Substitutions in an antibody Fv against a MADF domain-containing protein

The target was a MADF domain-containing protein from Cacopsylla melanoneura.

Target sequence: MEIHRESWRDPDQLVRLINEFKIRPILWDSTQENYFKNKKQRQTGLIEIASIFDTTIHDIDRRWRNLRTIYRRELKKVLEEGQNGRPVKVKWFPYPYMNAFLYRVCVKEQEQERGVQFLEDLVNVEIEVIHH

Starting Fv, numbered sequentially along each chain (H: heavy, L: light; target residues carry no prefix): VH: QVQLQESGPGLVEPSGTLSLTCAVSGGSLSRRYLWTWVRQTPGTGLEWIGEIASDGSTNYNPSLKSRVTISVDKSKNQFSLKLSSVIAADTAAYYCARFDFDDYYLDYWGQGTLVTVSS VL: DIQMTQSPSSLSASVGDRVSITCRASQNIYYNLNWYQQKPGKAPKLLINAQGELASGVPSRVSGSGSGTDFTLTISSLQSEDFATYYCQQDFDDPWTFGQGTKVEIK

Here is the predicted structure of the unmutated complex.
């Protein structure tokens, strides 16, 4: 049986989900000491969030993975187009909420993959939220 | 397309050190991934040896921890395995693999290399 | 260590058959189980990750179910390319451990 949560269409609920991850760095901050050794503590964090939203840990983890995948894709576009000096518009409304805490982690991944260092001013791109 | 390739001697004397290198191409060693060694024997099957993050932090199988060292060389885009004091039971196919820690799977494997410990 | 026990150790089946392979963990691993396929002389290949998602190129006739301690891999209509050895693997706690394998052979 697949658990389906129509509440994830509610922007306020999605922002609430993002904020619950934000306050639990063990779930996303690969720059912290022992991040890769805390597998059981990660599970505890997911259990806590699942309880808050009255759903399964599988559902919470799937939602987070989707958000992070989309964020990484949008960040890649921002970094590529920002290097060209053009303003970058991001239409995906969760981007500023994700970017508030994931930028420094995910930009380090991009720097390592490309062998470059991005300038700090690339973090101040224009973001346009478009509701569909 | 990320590719992993094992290399190293296929024959090791008892009490010697098994030494393998995994070259990574089509991608770089980033902090998102764990760089993993797994071995396989017909009798004992698949066994996780350990893993290393790009910052050098490691996790090892407790059964092997006293004999195993995994290291990373970011400048060569490689990671390596050393297993000391080898015995006949260490004869196995050795695989390197990439684990996506955020998404929880081993997505790329090397083709494997057989290492034989002469008895 | 978390022990992973597969059943059966081998099975014989014909093209078109539905086959199921079970995997039992010695303790609760929640959803943290991966399935791999291995053909002779090749590295294992991921089929289904711990999120229940099919790896790229894996056909929809392959599915996984279960949580806690009991998990099942199902192939709904066996094809010639599905004759292989299948392994489950937990990624909940170190050391990661694998089931002993299930060989699926032509009847």
């Amino acid at each position: 049986m697949e658990i389906h949560r129509e509440s994830w269409r509610d922007p306020d609920q999605l922002v609430r989900l993002i904020n619950e991850f934000k306050i639990r760095p063990i779930l996303w901050d690969s720059t912290q000491e022992n991040y890769f050794k805390n597998k059981k503590q990660r599970q505890t964090g997911l259990i806590e969030i699942a309880s808050i939203f009255d759903t399964t840990i599988h559902d919470i983890d799937r939602r987070w993975r989707n958000l992070r995948t989309i964020y990484r894709r949008e960040l890649k576009k921002v970094l590529e187009e920002g290097q060209n000096g053009r303003p970058v518009k991001v239409k995906w409304f969760p981007y500023p909420y994700m970017n508030a805490f994931l930028y420094r982690v995910c930009v380090k991944e991009q720097e390592q993959e490309r062998g470059v260092q991005f300038l700090e001013d690339l973090v101040n791109v224009e973001i346009e939220v478009i509701h569909h | 397309q990320v590719q992993l390739q094992e290399s190293g001697p296929g024959l090791v004397e008892p009490s010697g050190t098994l030494s393998l290198t995994c070259a990574v191409s089509g991608g770089s060693l980033s902090r998102r991934y764990l760089w993993t060694w797994v071995r396989q024997t017909p009798g004992t099957g698949l066994e996780w040896i350990g893993e290393i993050a790009s910052d050098g932090s490691t996790n090892y199988n407790p059964s092997l921890k006293s004999r195993v060292t995994i290291s990373v060389d970011k400048s060569k885009n490689q990671f390596s395995l050393k297993l000391s004091s080898v015995i006949a039971a260490d004869t196995a196919a050795y695989y390197c693999a990439r684990f996506d820690f955020d998404d929880y799977y081993l997505d790329y494997w090397g083709q494997g290399t057989l290492v034989t410990v002469s008895s | 260590d978390i022990q992973m026990t597969q059943s059966p150790s081998s099975l014989s089946a014909s093209v078109g058959d539905r086959v199921s392979i079970t995997c039992r963990a010695s303790q609760n691993i929640y959803y943290n189980l991966n399935w791999y396929q291995q053909k002779p002389g090749k590295a294992p290949k991921l089929l289904i990750n711990a999120q229940g998602e099919l790896a790229s190129g894996v056909p929809s006739r392959v599915s996984g179910s279960g949580s806690g301690t009991d998990f099942t891999l199902t192939i709904s209509s066996l094809q010639s390319e599905d004759f292989a050895t299948y392994y489950c693997q937990q990624d909940f706690d170190d050391p990661w451990t694998f089931g002993q394998g299930t060989k699926v052979e032509i009847k």

All structures and changes in binding described here were predicted, and none was measured.

Round 1. Adding methionine in place of H:Leu29 and tyrosine in place of H:Arg31 was predicted to make little difference to binding. In CDR-H1, H:Tyr31 kept arginine's packing on Lys108 and backbone hydrogen bond to Gln112, and also reached Ser30. Position 29 stayed marginal. The starting design remained the incumbent.

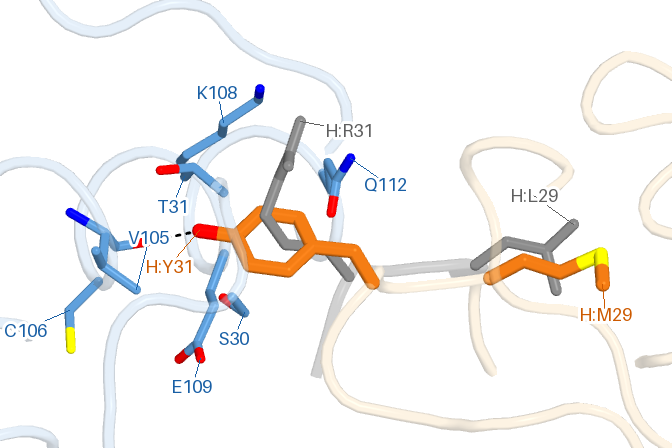
H:Tyr31 and H:Met29 near Lys108 and Gln112, with old side chains gray, new ones orange and target residues blue. Only one of the repeated predictions is pictured each time, with dashes for its possible hydrogen bonds; a bond that most other predictions lack is treated as absent in the text.

Round 2. When we introduced tyrosine in place of L:Phe92, the prediction was looser binding. The CDR-L3 phenylalanine had rested against Lys40 and Gln43. The variant could not be placed reliably, leaving the hydroxyl's effect unexplained, and was dropped.

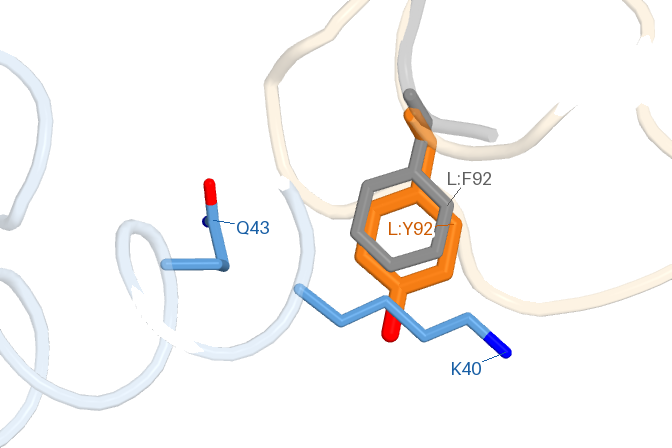
Tyrosine in place of L:Phe92, with Lys40 and Gln43.

Round 3. Histidine in place of H:Phe99 was expected to strengthen the complex. Neither side chain held a steady target contact, suggesting an indirect effect through CDR-H3. H:Glu51 traded its Lys39 salt bridge for packing on Phe36, H:Ser57 also met Phe36, and the H:Thr58 backbone bonded to Lys37. This became the incumbent.

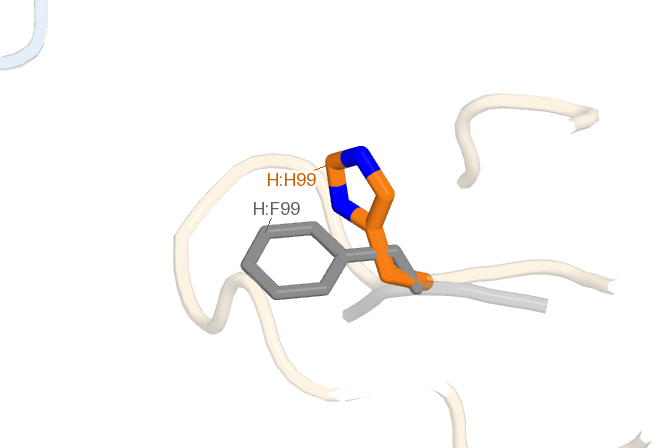
Histidine in place of H:Phe99, with no target residue near enough to draw.

Round 4. Adding tryptophan in place of H:Ser30 and arginine in place of L:Trp96 was predicted to make binding weaker. H:Trp30 gained packing on Glu113, but L:Arg96 put a positive charge beside Lys39, where an aromatic ring had packed. Repulsion was a plausible cause, though untested alone. Neither was kept.

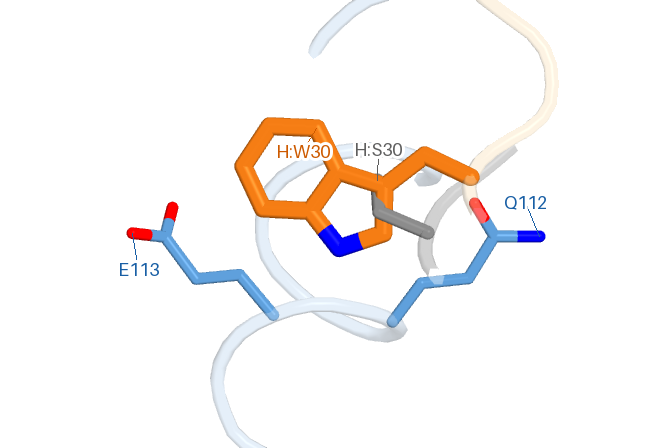
Tryptophan in place of H:Ser30, with Gln112 and Glu113.

Round 5. With alanine in place of H:Thr58 and glutamine in place of H:Phe101, the model gave looser binding. The Fv adopted a different pose, without position 58's backbone bond to Lys37. H:Gln101 bonded through its backbone to Arg65, abandoning the ring's contacts with Ser30, Tyr35 and Phe36. A polar amide may have suited that aromatic patch poorly. The incumbent stood.

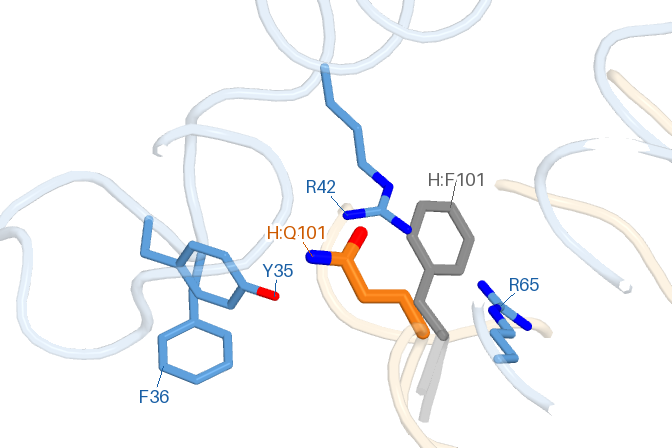
Glutamine in place of H:Phe101, with the old binder laid onto the new pose and Tyr35, Phe36, Arg42 and Arg65 drawn.

Round 6. Tyrosine in place of L:Phe92 with leucine in place of L:Trp96 was expected to strengthen the complex. L:Tyr92 kept Gln43 but left Lys40, and the smaller L:Leu96 only grazed Lys39. Meanwhile H:Phe101 packed on Lys39, and H:Asp102 gained a salt bridge and backbone hydrogen bond to Arg42, perhaps because CDR-H3 had room to settle. Tyrosine had fared poorly alone, but before H:His99 was present, so credit remained uncertain. Both were carried forward.

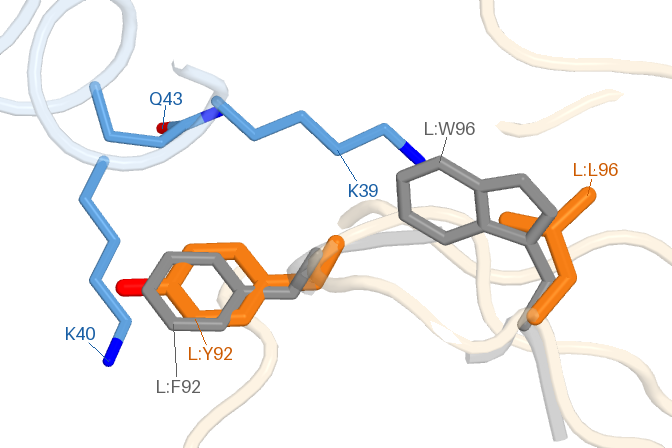
L:Tyr92 and L:Leu96, with Lys39, Lys40 and Gln43.

Round 7. Adding valine in place of H:Phe101 was predicted to leave binding about the same. Valine kept Tyr35 and reached Ser30 but lost Phe36 and Lys39. CDR-H2 residues closed on Phe36, possibly compensating. The incumbent was retained.

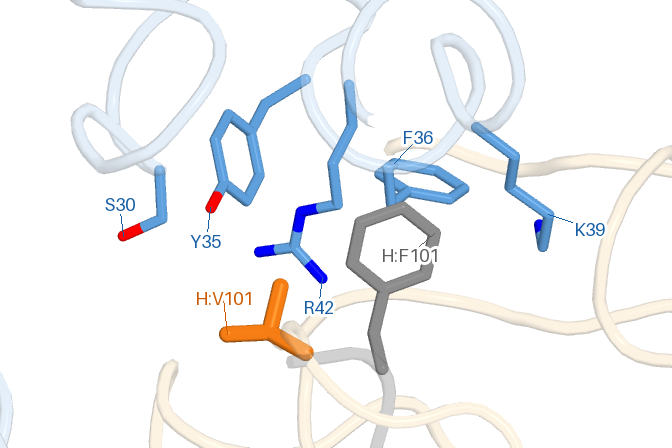
Valine in place of H:Phe101, near Tyr35, Phe36 and Lys39.

Round 8. When we introduced isoleucine in place of H:Phe101, computed binding held steady. Of the ring's partners, only Tyr35 remained, and CDR-H2 again took up Phe36. An aromatic side chain thus appeared dispensable here, although the incumbent kept it.

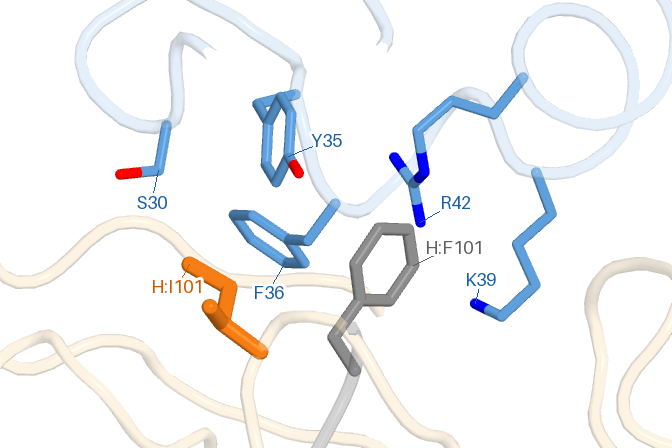
Isoleucine in place of H:Phe101, near Tyr35, Phe36 and Lys39.

Round 9. Isoleucine in place of H:Arg31, leucine in place of H:Phe101 and aspartate in place of L:Glu53 were together expected to weaken the complex. H:Ile31 removed a like charge beside Lys108, and L:Asp53 paired with Arg62 as well as Arg65. However, the pose shifted, H:Leu101 scarcely reached Tyr35 or Phe36, and H:Asp102 lost Arg42. Those CDR-H3 losses may have outweighed the improved charge pairing. The set was discarded.

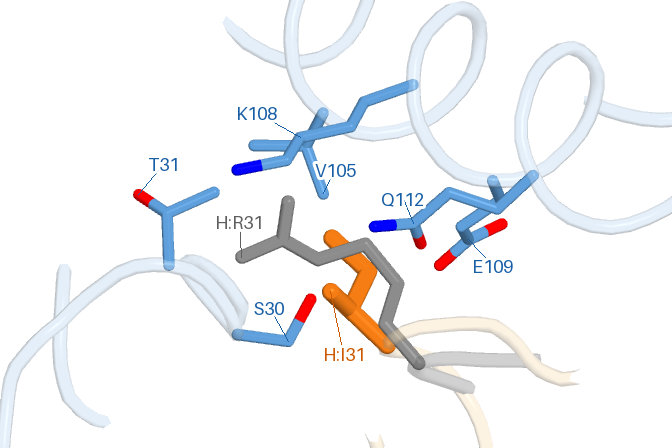
Isoleucine in place of H:Arg31, near Lys108, Glu109 and Gln112.

Round 10. Adding proline in place of H:Ser57 and glycine in place of L:Asp93 was predicted to make binding weaker. Proline gained packing on Phe36, but glycine gave up the Lys40 salt bridge, and H:Tyr104 lost its hydrogen bond to Asp61. Either substitution could also have altered its loop's backbone. Neither was kept.

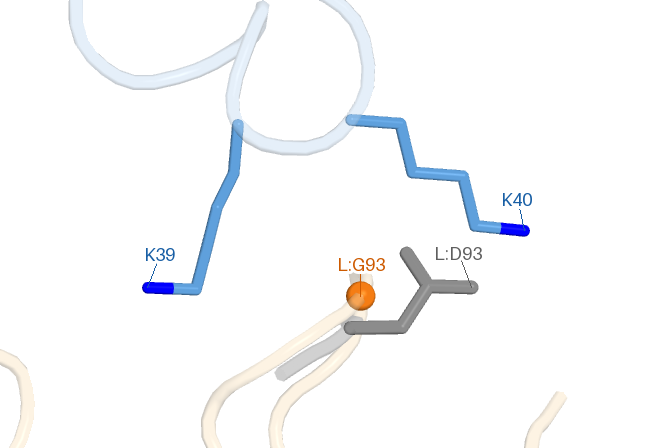
Glycine in place of L:Asp93, with Lys39 and Lys40.

Round 11. With alanine in place of H:Ser28, isoleucine in place of H:Arg31 and tyrosine in place of H:Ser54, the model gave tighter binding. H:Ala28 exchanged a hydrogen bond to the Gln112 backbone for packing on Glu113. H:Ile31 still lay along Lys108, Glu109 and Gln112, without arginine's like charge. H:Tyr54 covered Gln112, which serine had only brushed, and H:Ser30 now bonded to Glu113. The group apparently fitted this helix better and entered the incumbent together.

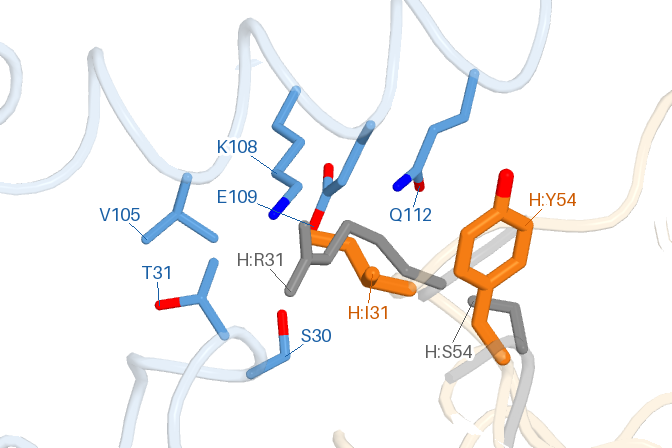
H:Ile31 and H:Tyr54, near Lys108, Glu109 and Gln112.

Round 12. Tyrosine in place of H:Leu29 with methionine in place of H:Leu34 was expected to weaken the complex greatly. H:Leu34 had packed on Phe36, while H:Leu29 hardly met the target and may have supported CDR-H1 from within. No dependable pose emerged to explain the result, and the pair was dropped.

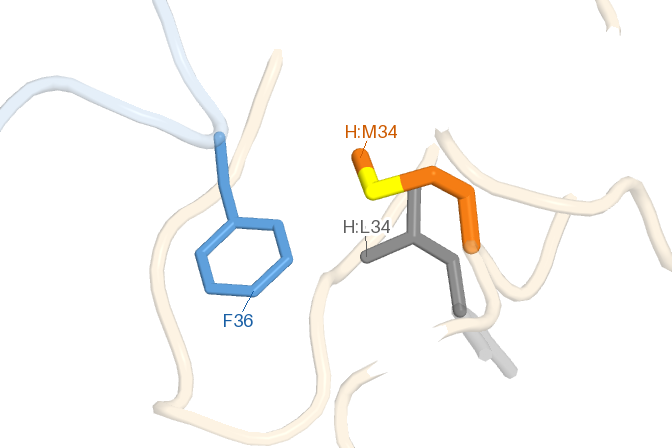
Methionine in place of H:Leu34, with Phe36.

Round 13. Adding leucine in place of both H:Tyr54 and L:Tyr31 was predicted to make binding weaker. H:Leu54 still packed on Gln112. In CDR-L1, L:Leu31 kept His58 but lost Ile57 and Asp61, having neither the broad ring nor the hydroxyl that had bonded to the aspartate. That seemed the likelier cause. The incumbent stood.

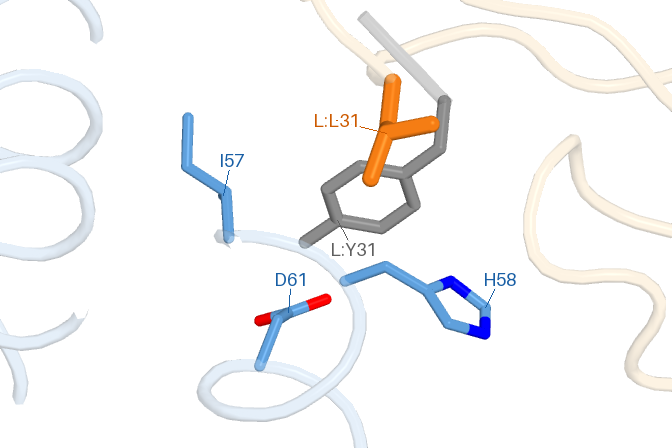
Leucine in place of L:Tyr31, with Ile57, His58 and Asp61.

Round 14. When we introduced phenylalanine in place of H:Tyr33, valine in place of H:Tyr54 and leucine in place of H:Tyr105, predicted binding barely moved. Position 33 lost a faint Glu113 contact, valine hardly reached Gln112, and leucine could not keep the hydrogen bond to Arg65. L:Gln51 regained a bond to His58, but the contacts did not fully explain the tolerance. None was adopted.

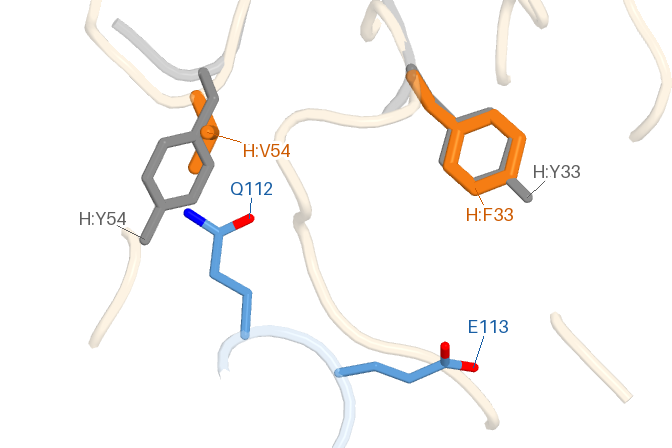
H:Val54 and H:Phe33, with Gln112 and Glu113.

Round 15. Serine in place of L:Tyr30 with leucine in place of L:Asn32 was expected to strengthen the complex. Serine gave up most of the packing on Ile57, and leucine, like asparagine, only skimmed Gln43. H:Asp102 gained packing on Tyr35 while losing its Arg68 salt bridge. These contacts offered no clear explanation. The pair joined the incumbent.

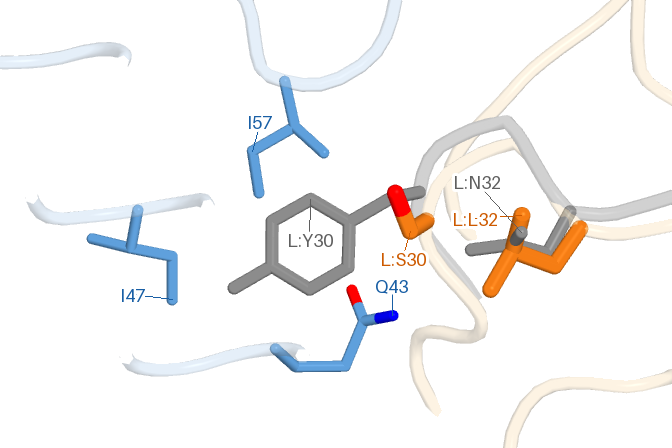
L:Ser30 and L:Leu32, with Gln43, Ile47 and Ile57.

Round 16. Adding tyrosine in place of H:Leu29, glycine in place of H:Ser30 and glutamine in place of H:Asn59 was predicted to make binding weaker. Tyrosine added little contact, and glycine lost serine's packing and its hydrogen bond to Glu113. The longer H:Gln59 lay against Lys37 instead of bonding to the Phe36 backbone. Short polar side chains may have fitted these sites better. The incumbent stood.

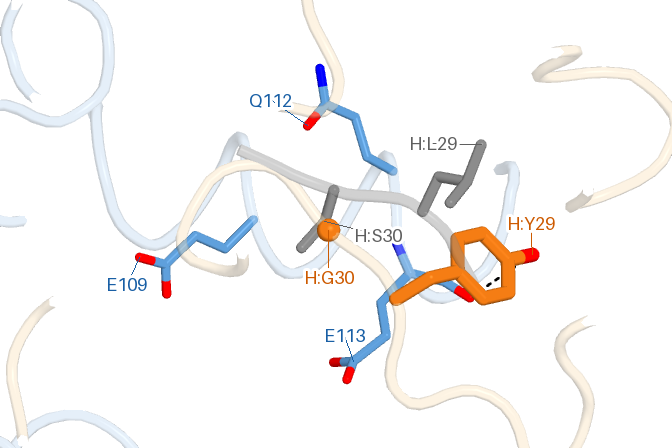
H:Gly30 and H:Tyr29, with Glu109, Gln112 and Glu113.

Round 17. With leucine in place of H:Asp102, the model gave looser binding. Aspartate had hydrogen-bonded to Tyr35 and formed a salt bridge with Arg42, whereas leucine merely packed on Arg68. This single substitution suggested that the arginine-rich site preferred a carboxylate. It was not kept.

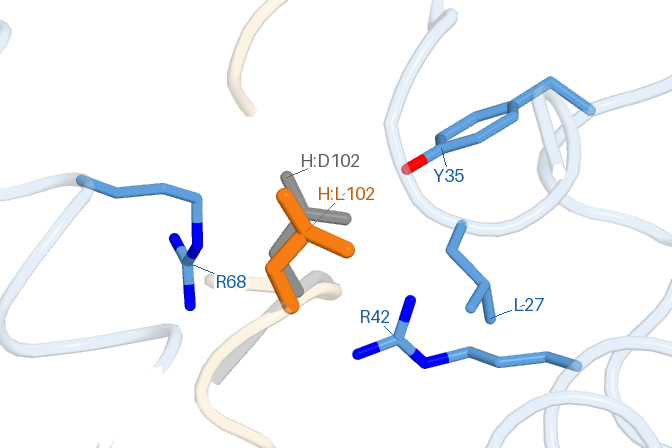
Leucine in place of H:Asp102, with Tyr35, Arg42 and Arg68.

The best design was that of round 15, predicted to bind far better than the start. It carried H:Ala28, H:Ile31, H:Tyr54, H:His99, L:Ser30, L:Leu32, L:Tyr92 and L:Leu96.

Final sequence: VH: QVQLQESGPGLVEPSGTLSLTCAVSGGALSIRYLWTWVRQTPGTGLEWIGEIAYDGSTNYNPSLKSRVTISVDKSKNQFSLKLSSVIAADTAAYYCARHDFDDYYLDYWGQGTLVTVSS VL: DIQMTQSPSSLSASVGDRVSITCRASQNISYLLNWYQQKPGKAPKLLINAQGELASGVPSRVSGSGSGTDFTLTISSLQSEDFATYYCQQDYDDPLTFGQGTKVEIK

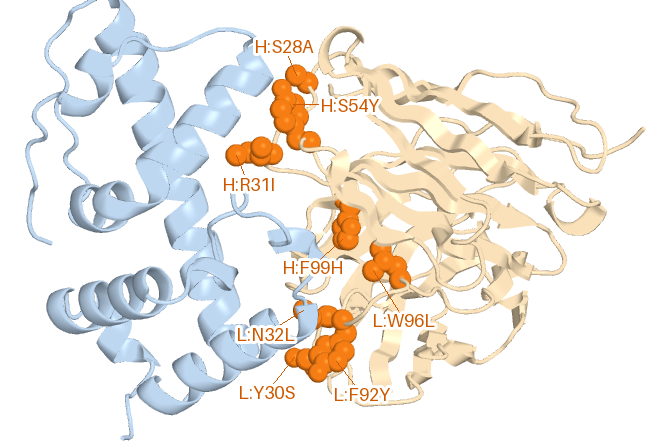
The whole final complex, with the target pale blue, the binder pale orange and side chains differing from the start as orange spheres.

The predictions favored acidic side chains against the target's basic face, most clearly H:Asp102 at Arg42 and Tyr35. In the final model, H:Asp103 also paired with Arg65 and Arg68, L:Glu53 with Arg65, and L:Asp91 and L:Asp94 with Lys39, though these were not tested singly. Tyr35 and Phe36 took nonpolar packing from H:Leu34 and H:Phe101, with valine or isoleucine serving about as well at 101. Asp61 appeared to suit tyrosine hydroxyls, from L:Tyr31 and H:Tyr104.

Along the helix from Lys108 to Glu113, the favored combination was uncharged packing from H:Ala28, H:Ile31 and H:Tyr54, with short hydrogen-bonding residues retained at H:Ser30 and, beside Phe36, at H:Asn59. Histidine at H:99 was favored despite making no steady contact.

The clearest substitution to avoid was leucine at H:102. On evidence from combined substitutions only, the predictions also disfavored a positive charge facing Lys39, glutamine or leucine at H:101, tyrosine at H:29, leucine at L:31 and glycine at L:93.